# Nanobody variants against bacterial peptide deformylase

The surface of bacterial peptide deformylase that this nanobody covered in the models took in the start of the target chain, a helical face, and neighboring strands and loops. All structures and outcomes described here came from computation, with no experimental measurement.

Target sequence: MKEPLPMINPTIISHLDETEKGWEGCLSVPGIRGQVPRYREIEVEYGDRHGNIHRQVFTDFVARIVQHEADHLNGIVFVDRVETTRDLVTEQEYQKLISVD

Starting nanobody: QVQLQESGGGLVQAGGSLRLSCAASGSTFSSSAMGWYRQAPGKEREFVAGIDPYGNPNYADSVKGRFTISRDNAKNTVYLQMNSLKPEDTAVYYCAVIDVSLSTGPGVILFQVDYWGQGTQVTVSS

Residues were numbered sequentially along each chain, without an antibody numbering scheme. All mutations were in the binder. Each variant was made from and compared with the reference, the best design up to that point. The first reference was the starting nanobody, which could not be placed reliably on the target.

Variant 1. L110M, in CDR3, was neither favored nor disfavored by the calculation. Leucine and the more flexible methionine both left the binding mode unresolved, so there were no contacts to compare. The reference was unchanged.

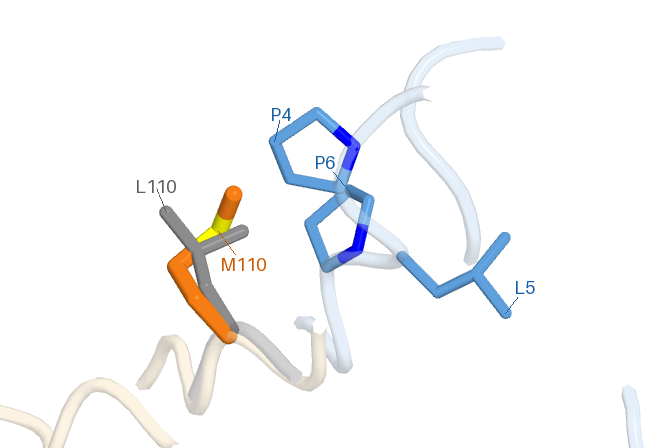
L110M near target Pro4, Leu5 and Pro6, with the old side chain in gray, the new one in orange and target residues in blue. Here and below, any dashes link polar atoms that lie close in one sampled model; the text goes by what most predictions agree on, which may be fewer bonds.

Variant 2. The calculation favored V100Y, in CDR3, which became the reference. The binder now took a well-defined position, with Tyr100 against Ile65 and Glu69 of the target helix. The aromatic ring probably reached a surface that the short valine could not cover.

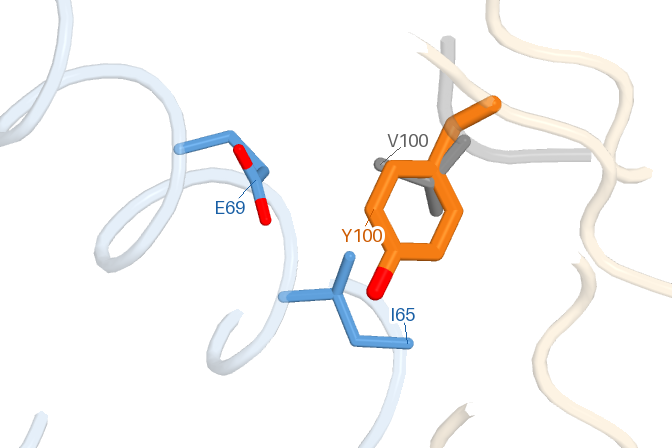
V100Y with target Ile65 and Glu69, the old binder superimposed on the new pose.

Variant 3. N56Q, in CDR2, was disfavored. Asn56 had rested against target Trp23, Glu24 and Arg33 and formed a hydrogen bond to Arg33, whereas the glutamine variant had no dependable pose. An extra methylene may have carried the amide past its partner.

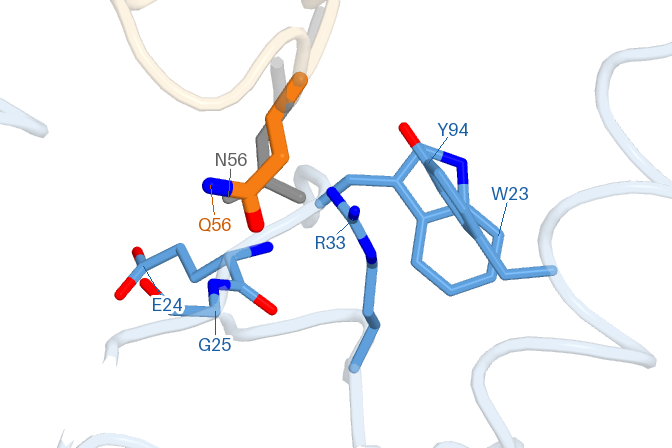
N56Q with target Trp23, Glu24 and Arg33.

Variant 4. A33I, in CDR1, was strongly disfavored by the calculation. Ala33 had lain against target Phe61, and with isoleucine the complex became uncertain. The space beside the ring was probably too tight for a large branched side chain.

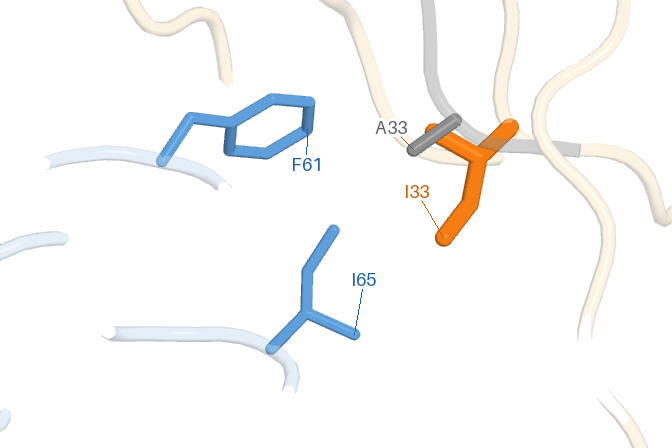
A33I with target Phe61 and Ile65.

Variant 5. The calculation came out heavily against Y54D, in CDR2. Tyr54 had contacted target Cys26 and Leu27, with a hydrogen bond from its backbone to target Arg33. Aspartate left no reliable pose, plausibly because a short, charged group was a poor cover for that nonpolar patch.

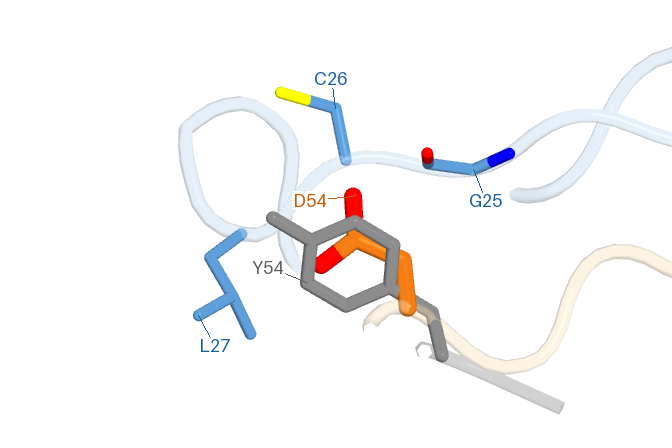
Y54D with target Gly25, Cys26 and Leu27.

Variant 6. G50I, also in CDR2, was strongly disfavored. Gly50 had only grazed target Phe61, and the isoleucine variant could not be placed with confidence. The absence of a side chain here may have left room for the ring.

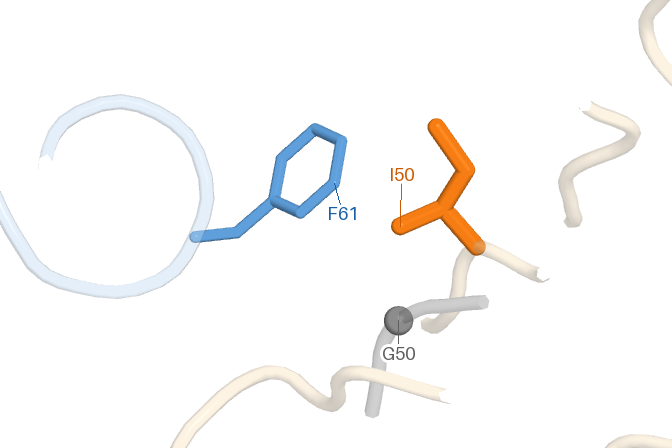
G50I with target Phe61.

Variant 7. For G107E, in CDR3, the calculation showed no real preference, and the reference stayed. Glu107 gave up glycine's backbone hydrogen bond with target Asn9, but contacted target Ile8 and formed a salt bridge with target Arg49. The pose shifted: binder Tyr54 gained interactions with target Gly25, Arg33 and Tyr94, while binder Ala33 and Phe47 left target Phe61. Gains and losses apparently canceled.

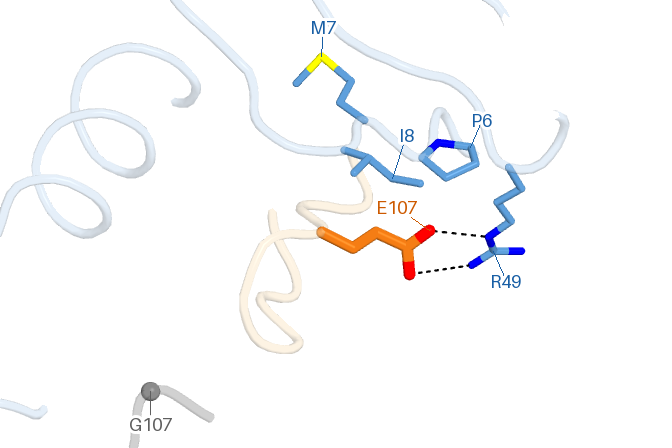
G107E with target Ile8 and Arg49, the old binder superimposed on the new pose.

Variant 8. D52I+N56K, both in CDR2, was disfavored by a wide margin. Asp52 had made only glancing contact with target Phe61, while Asn56 had hydrogen-bonded to target Arg33. No trustworthy pose remained. Added bulk near the ring or positive charge near the arginine could have been responsible, and this variant did not separate them.

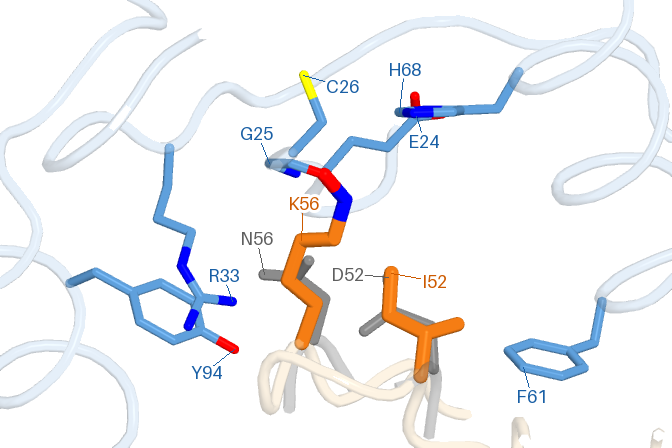
D52I+N56K with target Glu24, Arg33 and Phe61.

Variant 9. A33M was strongly disfavored by the calculation. Alanine's contact with target Phe61 gave way to an unresolved complex. Methionine is unbranched and flexible, so its resemblance to the isoleucine result pointed to size as the problem.

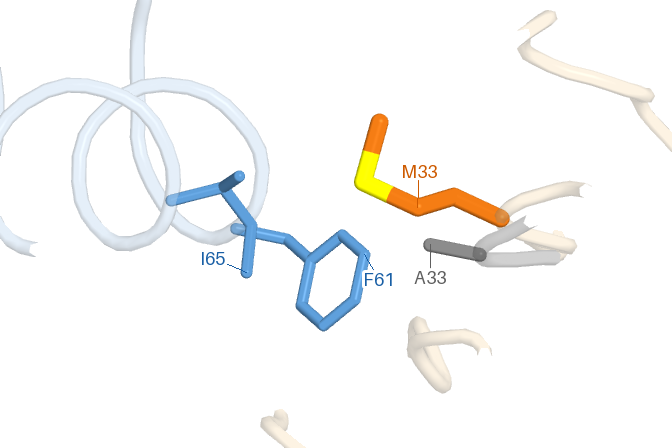
A33M with target Phe61 and Ile65.

Variant 10. G107N+I109L, both in CDR3, was favored and carried forward as the reference. Asn107 kept the backbone hydrogen bond with target Asn9 and added packing against it. Leu109 kept the backbone bond with target Met7 and contact with Met7 and Glu69, but lost isoleucine's contacts with target Pro10, Ala70 and Leu73. The loop may have sat better along the target chain, although neither mutation could be credited alone.

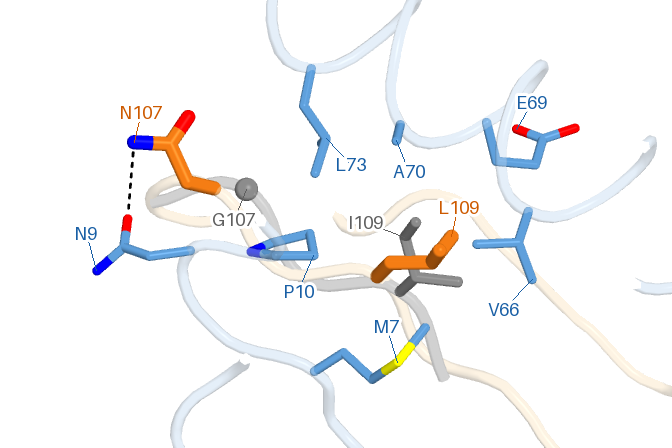
G107N+I109L with target Met7, Asn9 and Glu69.

Variant 11. The calculation disfavored N58I+Q112K. In CDR2, Ile58 touched target Phe61, as asparagine had, and also target Arg64. In CDR3, Lys112 stayed against target Pro4 but lost glutamine's hydrogen bond to the backbone of target Lys2. That loss may have outweighed the added packing, but the two mutations were not tested separately.

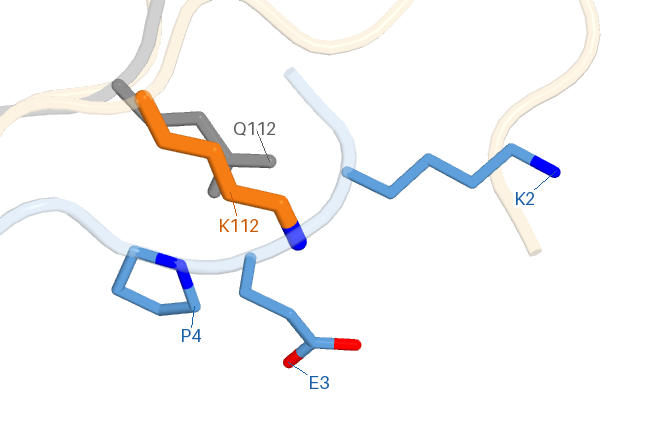
Q112K with target Lys2, Glu3 and Pro4.

Variant 12. A33V was disfavored. Valine kept the contact with target Phe61 and also reached target Ile65, but binder Tyr100 moved from target Ile65 and Glu69 to Pro4. Binder Asp99 came close to target Glu69, a like charge. Even this modest increase in bulk seemed to displace useful neighbors.

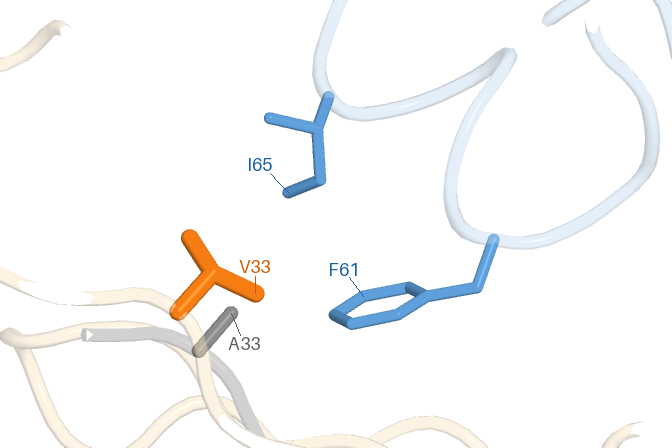
A33V with target Phe61 and Ile65.

Variant 13. N56L+I98T was also disfavored by the calculation. Leu56 contacted target Glu24, Arg33 and Tyr94, but lost asparagine's contact with Trp23 and hydrogen bond to Arg33. In CDR3, Ile98 had lain against target Phe61, whereas the smaller, polar Thr98 merely brushed target Val62. Binder Gln112 also lost its bond to target Lys2. Either mutation could have contributed.

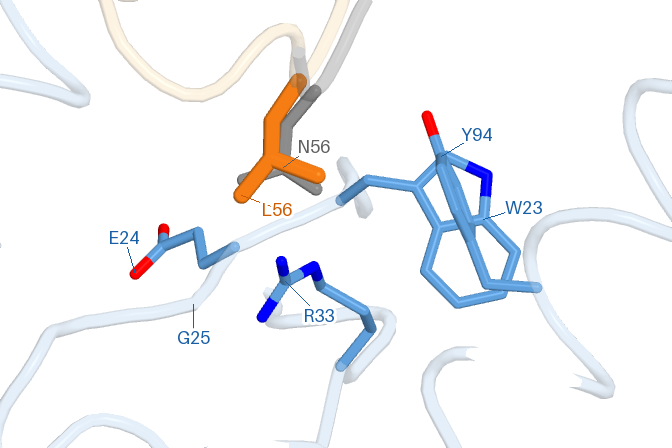
N56L with target Trp23, Glu24, Arg33 and Tyr94.

Variant 14. The calculation went against N56G. Glycine only skimmed target Trp23, Arg33 and Tyr94, giving up asparagine's packing and its hydrogen bond to Arg33. This suggested that the position needed a side chain making contacts of its own.

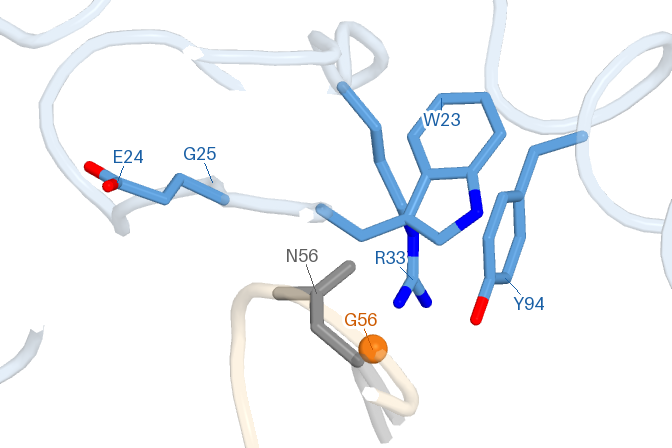
N56G with target Trp23, Arg33 and Tyr94.

Variant 15. F111L, in CDR3, was strongly favored by the calculation and became the reference. Leucine preserved the backbone hydrogen bond with target Leu5 and the packing against target Met7 and Phe58, but lost the ring's contacts with target Val62 and Val66. Binder Leu109 now reached Val66, binder Val108 moved from target Ile8 to Pro6, and binder Pro57 met target Trp23, while binder Tyr54 left target Cys26. The smaller hydrophobic side chain probably let the loop settle more comfortably.

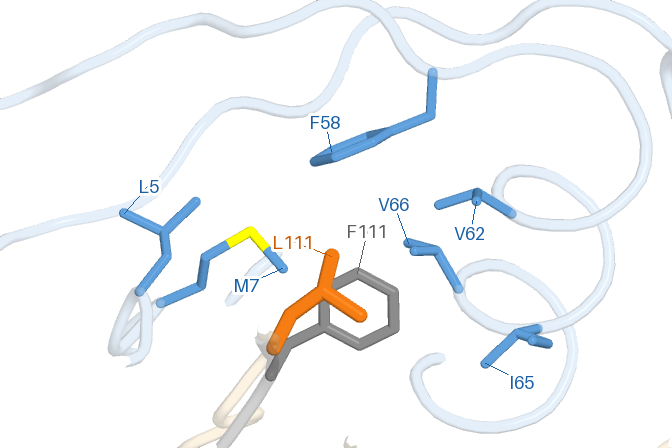
F111L with target Met7, Phe58, Val62 and Val66.

Variant 16. L102G+L111E, both in CDR3, was heavily disfavored. Leu102 had covered target Glu69, His72 and Leu73, whereas glycine made no lasting contact. Glu111 kept the backbone bond with target Leu5 but lost the packing against target Met7 and Phe58, a nonpolar site likely to suit a carboxylate poorly. Binder Gly55 and Asn56 also lost interactions with target Arg33. The penalty could not be divided between the mutations.

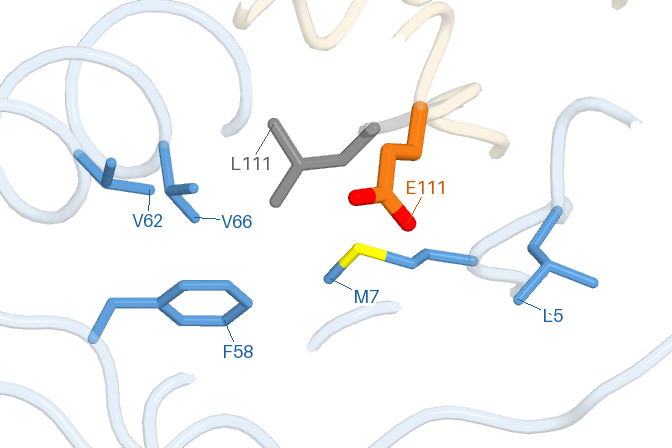
L111E with target Leu5, Met7 and Phe58.

Variant 17. N56S was disfavored by the calculation. Serine retained the hydrogen bond to target Arg33 and the contacts with target Trp23 and Glu24. It no longer packed against Arg33, however, and the backbone of binder Gly55 lost its own bond to that residue. A small polar group apparently did only part of asparagine's job.

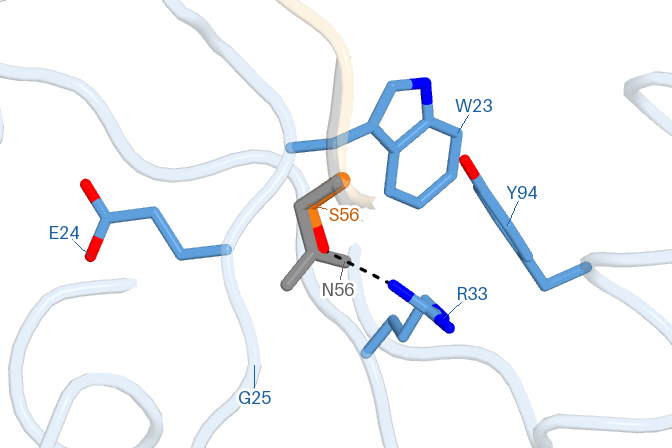
N56S with target Trp23, Glu24 and Arg33.

Variant 18. The calculation strongly disfavored N56K. Where asparagine had fitted against target Trp23, Glu24 and Arg33, lysine left the binding mode undetermined. Its length and its positive charge beside Arg33 were both plausible causes.

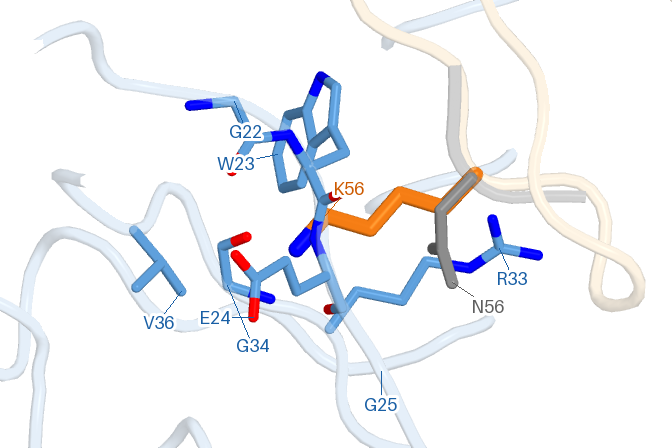
N56K with target Trp23, Glu24 and Arg33, the variant superimposed on the earlier design's pose.

The best design overall was variant 15, carrying V100Y+G107N+I109L+F111L. It was strongly favored over the starting nanobody, and its predicted interface was well defined.

Final sequence: QVQLQESGGGLVQAGGSLRLSCAASGSTFSSSAMGWYRQAPGKEREFVAGIDPYGNPNYADSVKGRFTISRDNAKNTVYLQMNSLKPEDTAVYYCAVIDYSLSTGPNVLLLQVDYWGQGTQVTVSS

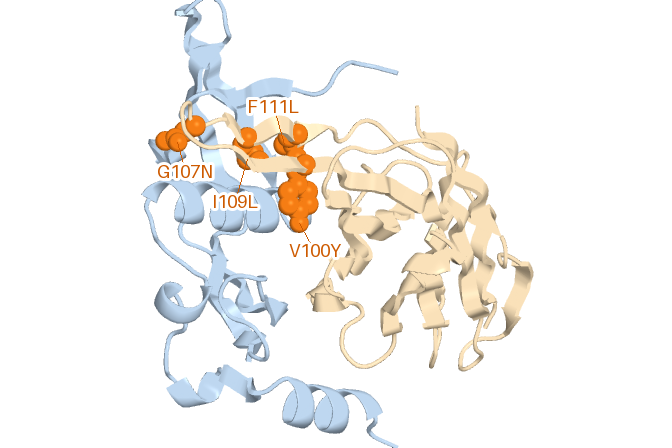
The final complex, with the target in pale blue, the binder in pale orange and the side chains that differ from the start as orange spheres.

The predictions favored a CDR3 that ran along the start of the target chain, with backbone hydrogen bonds from binder Asn107, Leu109 and Leu111 to target Asn9, Met7 and Leu5, respectively. Binder Gln112 added a bond to the backbone of target Lys2. Position 111 did best with a medium-sized hydrophobic side chain against target Met7 and Phe58. On the target helix, the preferred design placed the aromatic Tyr100 over Ile65 and Glu69, and the aliphatic Leu102 against Glu69, His72 and Leu73.

Around target Phe61, the predictions favored keeping binder Ala33 and Gly50 small, with binder Phe47, Asn58 and Ile98 supplying packing. In CDR2, they favored an aromatic residue at 54, near target Leu27, and asparagine at 56, which both packed against and hydrogen-bonded to target Arg33. The changes to avoid were added bulk at binder positions 33 and 50, aspartate at 54, and longer, smaller or positively charged replacements at 56. Stripping the hydrophobic side chains from 102 and 111 together was also strongly disfavored.